Researcher: The target is a GrpB family protein from Staphylococcus, with this sequence: MEIEVQLYQKQWPILFEIEKSNIKAILSEEVIKIHHIGSTAVENLKAKPIIDMLVVVNKIEKIDDYNEVLMSLGYTSLGENGITGRRFFIKGENPRTHHIHIFQQDKIYEITRHIAVRDYLRKFEKIAREYEQLKEQLAQHFPDDRQNYCDGKEPFMKKLEQDALTWYLN

The binder is a nanobody that starts as: EVQLVESGGGLVQPGGSLTLSCAASGFTFRLYSMAWYRQAPGKKRELVAAILIDGEGLYMDSVKGRFTISRDNAKNSVYLQMNSLRAEDTAVYYCARINRVSLEPDSWGQGTLVTVSS

Here is the predicted structure of the unmutated complex.
């Protein structure tokens, strides 16, 4: 599997809006809000072409009843996938096209950190360029090694998240 | 047998208006987002506007404020109202159905030519 960081695509927000409409139709009353998050939500930021979606719902346990219906849109359920209280879904197999992170509305920290990182990168172009440069370097060093790519990003991402939360909450 | 049939193209002067129509059949229309694409000579086919299943329209920057996309689920039809037309809007316009899984066009009409010329 090849890691490829692409120039920003103007169609990424449109792809988000189309999928948001489909997910709202399926989950209907459970959905409170759907956010475009991750790097594809930041204009002019190079990114892997994966649309990350944050879905805020009333009751997370009811989402388990929708696994088969979400499969009709091409999603595979990965359950919590390492974050307690999340439902994580993926769409696309080489290439991956979408990630859905679903949280109950009372998971304030998880919801806030995703939004804060997006908004921080939107606000501070210099930080966005630093992140972009790091991702390009890692993709060049580890073109077929997803684990080392992710490990190389982790220290930057932890600091980014801390800085974004500090900024967002003040 | 998905069918999309466009109509309404023609020759107009700059600043003029046209309405394109797309009649759809062979699928459950209300469950699909639909789109208009266009292709000018020598250029790639490009997205112009999309209409979501809830009726919200999305527009590329080049046409915002001038074009309006709409749908009528009772008539299985999509429309594109084009106002303040410019020479650069000259193209063959295609109606497309957006695949619910891939989110790429999976069915196309034959296209309708719009020419904007003095």
């Amino acid at each position: 599997m090849e890691i490829e960081v692409q120039l920003y695509q103007k169609q990424w927000p449109i792809l988000f809006e189309i999928e948001k409409s489909n997910i709202k139709a399926i989950l209907s009353e459970e959905v409170i809000k759907i956010h475009h998050i991750g790097s594809t939500a930041v204009e002019n930021l190079k990114a892997k072409p994966i649309i990350d979606m944050l879905v805020v719902v009333n009751k997370i346990e009811k989402i388990d009843d929708y696994n088969e219906v979400l499969m009709s849109l091409g999603y595979t359920s990965l359950g919590e996938n390492g974050i307690t209280g999340r439902r994580f879904f993926i769409k696309g197999e080489n290439p991956r096209t979408h990630h859905i992170h679903i949280f109950q509305q009372d998971k304030i920290y998880e919801i806030t950190r995703h939004i804060a990182v997006r908004d921080y990168l939107r606000k501070f172009e210099k930080i966005a360029r630093e992140y972009e440069q790091l991702k390009e370097q890692l993709a060049q060093h580890f073109p077929d090694d997803r684990q080392n790519y992710c490990d190389g990003k982790e220290p930057f991402m932890k600091k980014l998240e801390q800085d974004a939360l500090t900024w967002y909450l003040n | 047998e998905v069918q999309l049939v466009e109509s309404g193209g023609g020759l107009v002067q700059p600043g003029g208006s046209l309405t394109l129509s797309c009649a759809a059949s062979g699928f459950t229309f209300r469950l699909y987002s639909m789109a208009w694409y266009r292709q000018a000579p020598g250029k790639k086919r490009e997205l112009v506007a999309a209409i979501l299943i809830d009726g919200e329209g999305l527009y590329m920057d080049s046409v915002k404020g001038r074009f309006t996309i709409s749908r009528d689920n009772a008539k299985n039809s999509v429309y594109l109202q084009m106002n303040s037309l410019r020479a650069e809007d000259t193209a063959v316009y295609y109606c497309a159905r957006i695949n619910r899984v891939s989110l790429e066009p999976d069915s196309w009409g034959q296209g309708t030519l719009v020419t904007v010329s003095s």

How does it sit on the target?

Modeller: Mostly along a helix. The binder's framework Leu47 rests on target Ile14. In CDR2, Leu58 lies against target Ile14 and Glu17, Leu52 against Glu17, Ile18 and Ser21, and Ile53 against Ser21, while binder Glu56 is near Glu17. In CDR3, Leu103 meets target Glu19, Arg100 and Val101 touch target Leu73, and Val101 makes a backbone hydrogen bond to Lys91 on a target strand. All structures and outcomes here are computed, and would take experiments to confirm.

Researcher: What does the first round, L103Y in CDR3, do?

Modeller: It ranks far worse than the starting design. Leucine packs against target Glu19, whereas the tyrosine variant has no reliably predicted pose. The larger, rigid ring may not fit beside the helix, though that is only an inference.

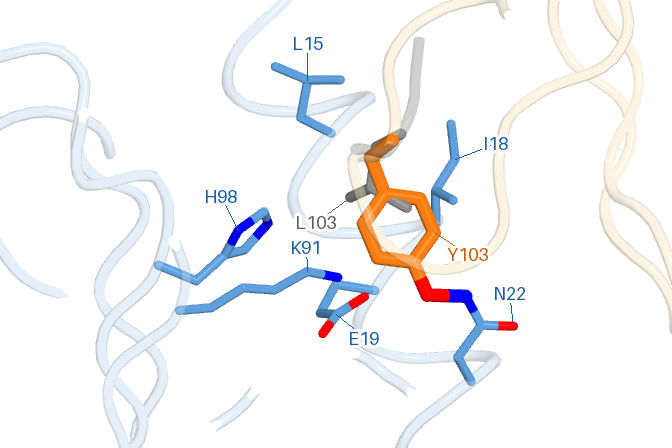
L103Y is shown with the old side chain in gray, the new one in orange, and target residues including Leu15, Glu19 and His98 in blue. Dashes in these pictures mark polar contacts in a single prediction; the text counts only contacts that most of the models share.

Researcher: And R100W, in the same loop?

Modeller: That mutation is computed to be unfavorable. Arg100 lies against target Leu73, as the long hydrocarbon stem of arginine allows. With tryptophan, the binder cannot be placed with confidence, so perhaps a broad ring is a poor substitute for that flexible stem.

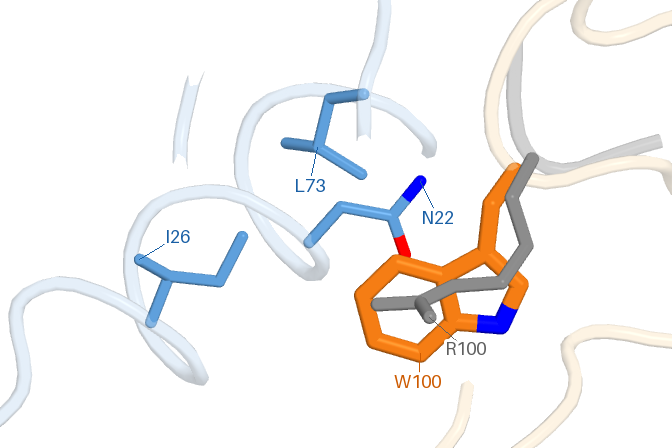
R100W is shown with target Asn22, Ile26 and Leu73.

Researcher: How does D54I in CDR2 fare?

Modeller: Far worse in rank, leaving the starting design as the incumbent. Asp54 has no consistent contact with the target, and the variant's pose is uncertain, so contacts don't explain this. Aspartate often supports tight turns, which a branched, hydrophobic isoleucine might distort.

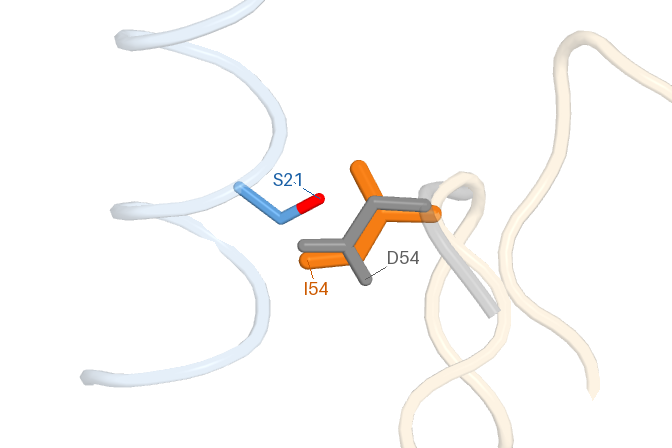
D54I is shown with target Ser21.

Researcher: What about reversing a CDR2 charge with E56R?

Modeller: It ranks better and becomes the incumbent. Glu56 puts a negative charge near target Glu17, while arginine forms a salt bridge with that residue. Arg56 also comes close to the positive Lys20 of the target, but trading repulsion for attraction at Glu17 apparently outweighs that cost.

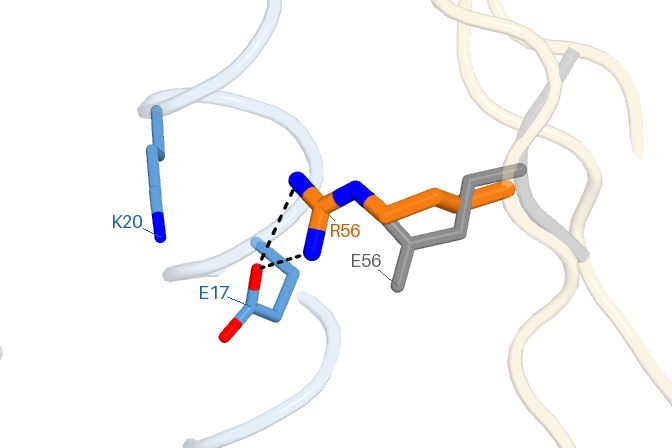
E56R appears with target Glu17 and Lys20.

Researcher: With Arg56 carried forward, what comes of S33L in CDR1?

Modeller: The change is computed to be strongly unfavorable. Ser33 only grazes target Ile18 and Ser21, and with leucine no dependable pose emerges. There is probably too little room against the helix for so much extra side chain.

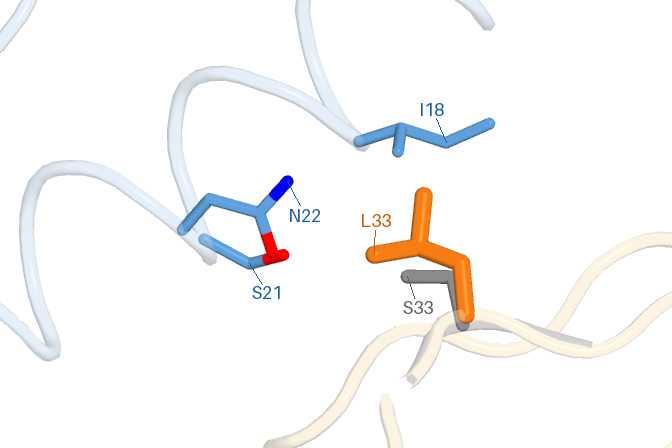
S33L is overlaid on the earlier design's pose, with target Ile18, Ser21 and Asn22.

Researcher: The next round is L103Y again, now alongside Arg56. What happens?

Modeller: It ranks far worse than the incumbent. Here Leu103 touches target Glu19 and His98, and tyrosine again leaves the binder's placement unresolved. The better charge pairing in CDR2 does not seem to compensate for a ring at this CDR3 position.

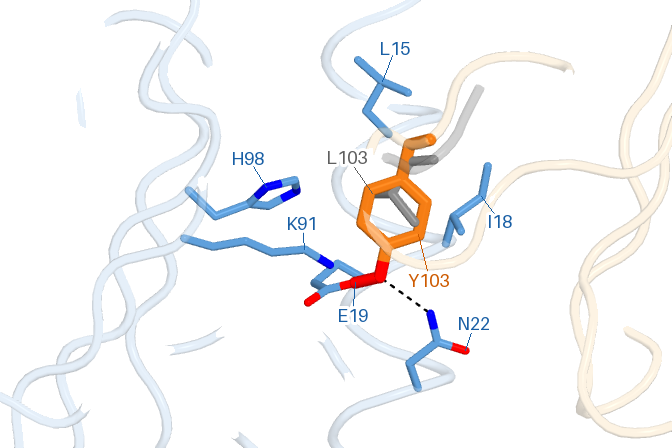
L103Y appears with target residues including Glu19, Lys91 and His98.

Researcher: What is the result for I53Q in CDR2?

Modeller: Glutamine ranks worse. Isoleucine rests against target Ser21, and its replacement hydrogen bonds to Ser21 and Asn22. Polar groups must give up water to bond with each other, so the new bonds may be worth less than the packing they replace.

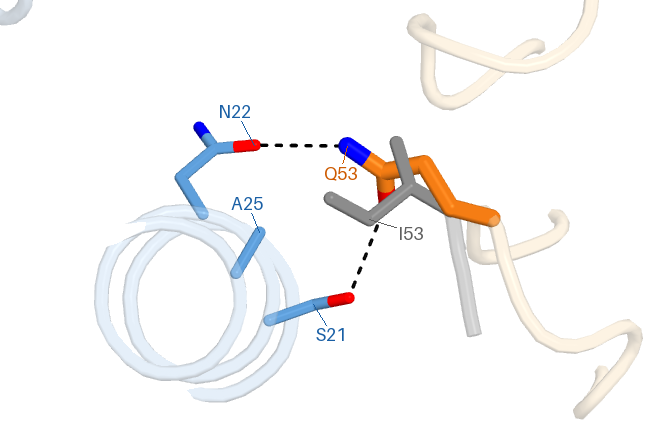
I53Q is drawn with target Ser21, Asn22 and Ala25.

Researcher: Back in CDR1, how does S33D compare?

Modeller: It is computed to be highly unfavorable. Serine's faint contact with target Ile18 and Ser21 gives way to a complex with no trustworthy pose. Aspartate is fairly small, so I suspect its charge, which would be costly to bury beside the hydrophobic Ile18.

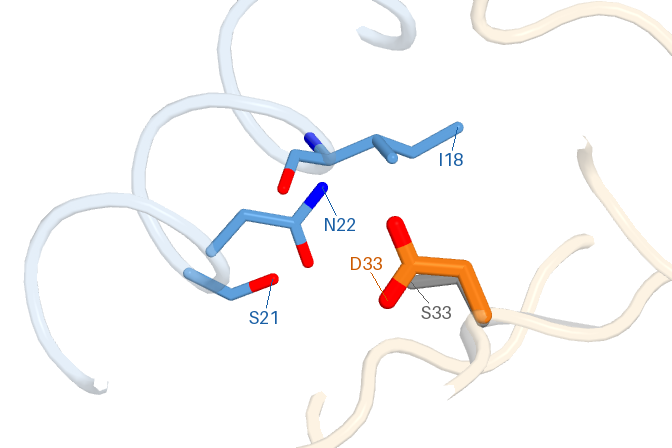
S33D is overlaid on the earlier design's pose, with target Ile18, Ser21 and Asn22.

Researcher: And S33T?

Modeller: This one ranks better, and Thr33 joins Arg56 in the incumbent. Where serine only brushes the helix, threonine packs against target Ile18, and binder Leu103 also gains contact with target Leu15. Threonine adds just a methyl group, plausibly enough to fill a small gap without leucine's bulk or aspartate's charge.

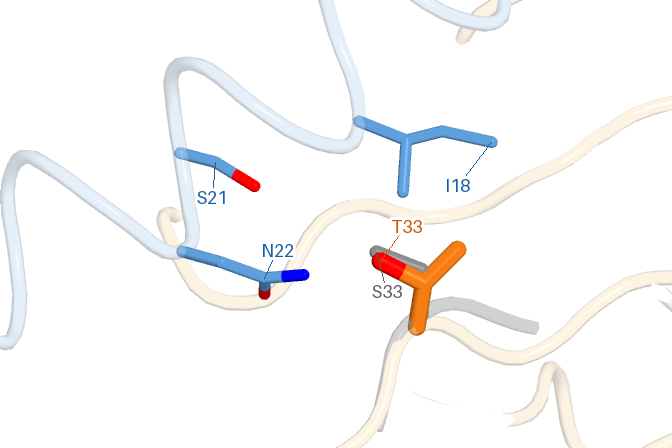
S33T is shown with target Ile18, Ser21 and Asn22.

Researcher: What does L58D do in CDR2?

Modeller: The variant ranks worse. Leu58 lies across target Ile14 and Glu17; aspartate still touches Ile14 but brings a negative charge close to Glu17. Binder Met60 picks up Ile14, while Leu103 loses target Leu15, and a salt bridge that the incumbent makes between binder Asp61 and target Lys10 disappears. Repulsion from Glu17 is a likely contributor, consistent with the result at binder position 56.

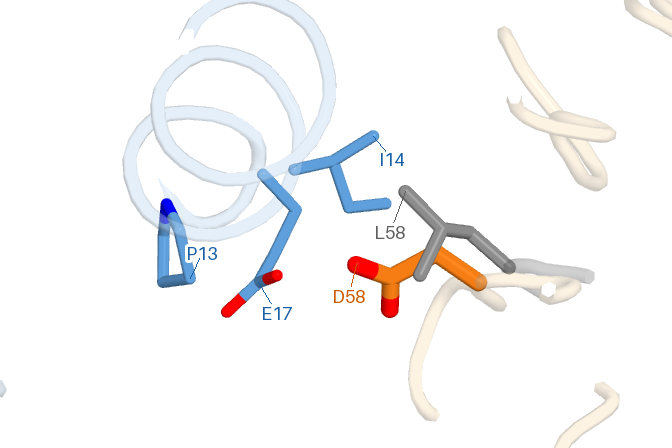
L58D is drawn with target Pro13, Ile14 and Glu17.

Researcher: How about T33V, which swaps the hydroxyl for a methyl?

Modeller: It ranks about level, so Thr33 stays. Both side chains pack against target Ile18. Elsewhere, binder Ile53 exchanges its packing on target Ser21 for a backbone hydrogen bond, and binder Met60 reaches target Ile14. The tie suggests that a small, branched shape matters more here than the hydroxyl.

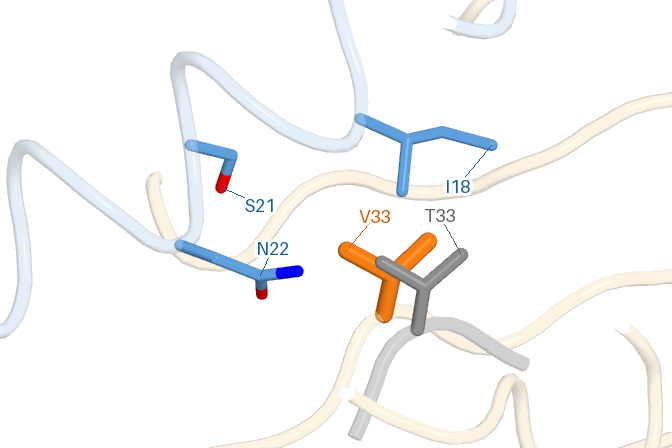
T33V appears with target Ile18, Ser21 and Asn22.

Researcher: Where does L58Y rank?

Modeller: Far worse than the incumbent. Tyrosine packs against target Glu17 and hydrogen bonds to it, but gives up leucine's contact with Ile14. Binder Leu103 gains target Ile18 without rescuing the result. Losing Ile14 may be the main cost, since aspartate at position 58 keeps that contact and suffers less.

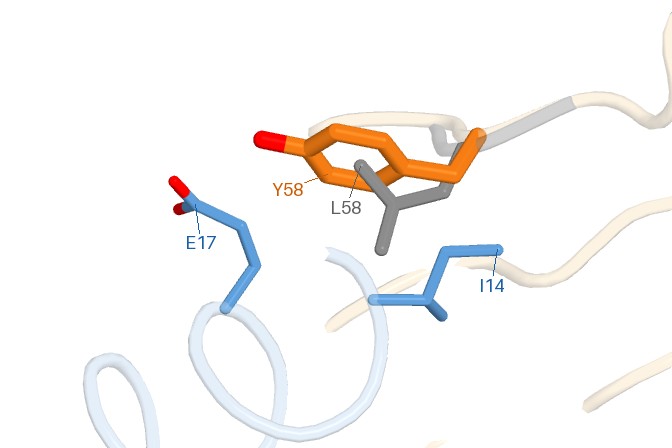
L58Y is shown with target Ile14 and Glu17.

Researcher: Turning to CDR3, what about V101L?

Modeller: That is computed to be very unfavorable. Valine sits against target Leu73 and Gly74. Leucine keeps the backbone hydrogen bond to target Lys91 but loses this packing, and the bridge from binder Asp61 to target Lys10 goes too. Both side chains are hydrophobic, so shape seems to matter: valine branches right beside the backbone, leucine a carbon farther out.

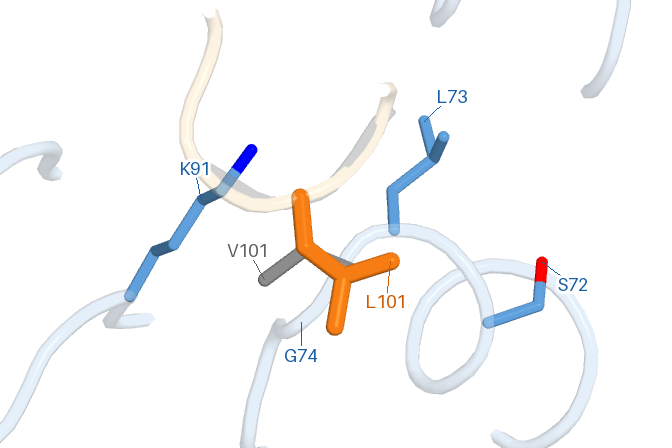
V101L is drawn with target Ser72, Leu73, Gly74 and Lys91.

Researcher: What happens with L103F?

Modeller: Phenylalanine ranks far worse. The incumbent's Leu103 nestles against target Leu15 and Glu19, while the variant cannot be positioned reliably. As phenylalanine lacks tyrosine's hydroxyl and fares poorly too, the aromatic ring itself is the likely problem.

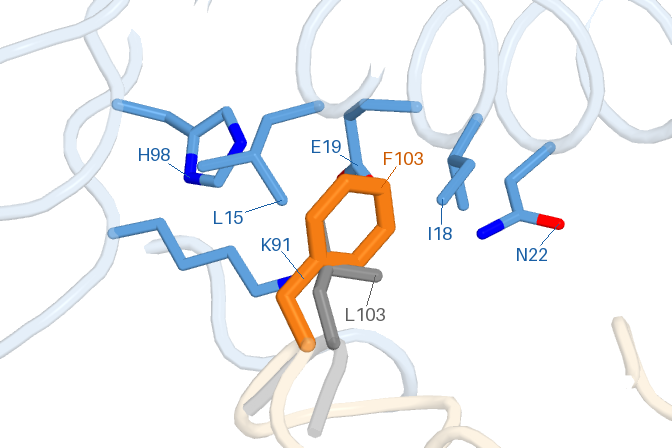
L103F is shown with target residues including Leu15, Ile18 and Glu19.

Researcher: And V101Q?

Modeller: It ranks far worse. Like valine, glutamine touches target Leu73 and Gly74 and makes the backbone hydrogen bond to Lys91, and it adds a hydrogen bond to the backbone of target Ser72. These contacts don't account for the drop. Stripping water from the amide, or losing valine's restraint on the loop, might.

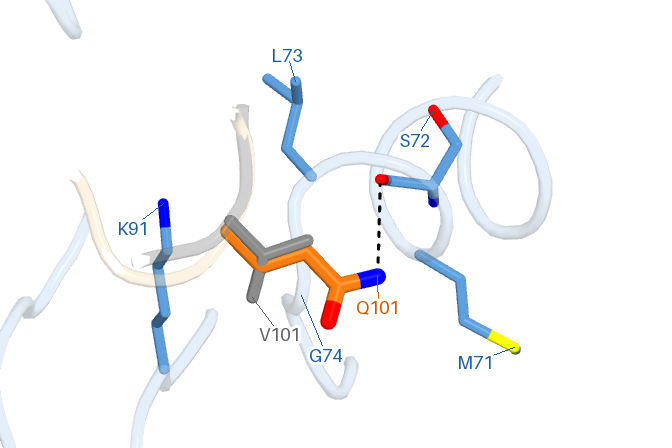
V101Q appears with target Met71, Ser72, Leu73, Gly74 and Lys91.

Researcher: What does the neighboring mutation R100S give?

Modeller: A strongly unfavorable prediction. Serine makes a backbone hydrogen bond to target Lys91, but arginine's packing against Leu73 is gone. Together with the tryptophan result, this suggests that the position needs both reach and flexibility.

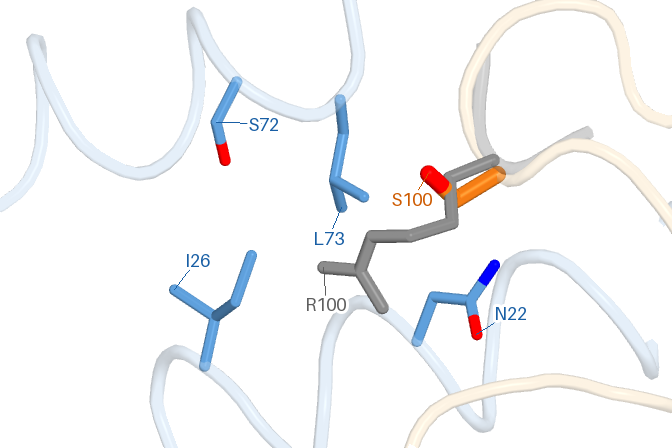
R100S is drawn with target Asn22, Ile26, Ser72 and Leu73.

Researcher: How does L52T in CDR2 fare?

Modeller: It ranks better and is carried forward. Leucine touches target Glu17, Ile18 and Ser21, while threonine keeps only Ser21, and binder Met60 gains contact with target Ile14. The smaller residue may let the binder settle more comfortably on the helix. The contacts leave the reason open, since Met60 also reaches Ile14 in variants that rank no better.

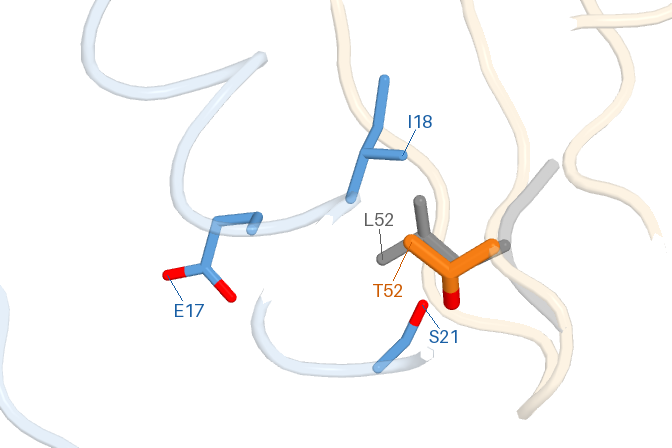
L52T is shown with target Glu17, Ile18 and Ser21.

Researcher: Which design comes out best overall?

Modeller: The one combining S33T, L52T and E56R, which ranks far better than the start and has a confidently predicted interface. Its sequence is: EVQLVESGGGLVQPGGSLTLSCAASGFTFRLYTMAWYRQAPGKKRELVAAITIDGRGLYMDSVKGRFTISRDNAKNSVYLQMNSLRAEDTAVYYCARINRVSLEPDSWGQGTLVTVSS

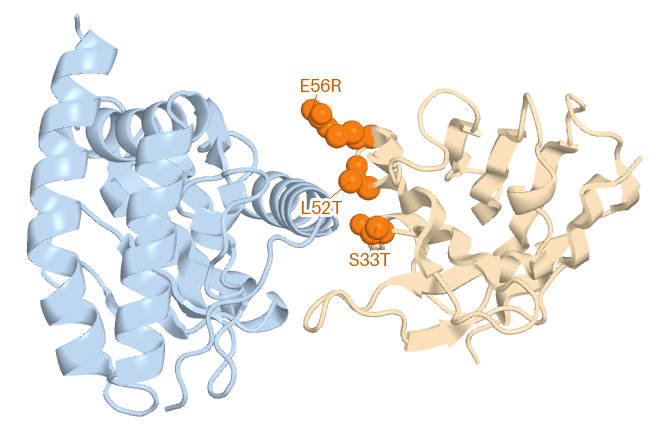
The whole final complex is shown with the target in pale blue, the binder in pale orange, and the side chains that differ from the start as orange spheres.

Researcher: So what does this target want from a binder?

Modeller: Along the helix, the predictions favor closely fitting side chains and a complementary charge. That means threonine or valine at binder position 33 against target Ile18, Thr52 and Ile53 against target Ser21, and Arg56 paired with target Glu17. Binder Leu58 covers target Ile14 along with framework Leu47 and Met60, and framework Asp61 pairs with target Lys10, although no round varies those framework residues.

In CDR3, they favor the long Arg100 and compact Val101 against target Leu73, the backbone hydrogen bond from Val101 to target Lys91, and an aliphatic Leu103 beside target Glu19.

On the binder, they disfavor acidic residues at 56 and 58, leucine or aspartate at 33, isoleucine in place of Asp54, serine at 100, longer side chains at 101, and the aromatic rings tried at 58, 100 and 103. Variants with new hydrogen bonds at 53, 58, 100 and 101 all rank worse, so the predictions favor keeping a well-fitting side chain over exchanging it for an extra polar contact.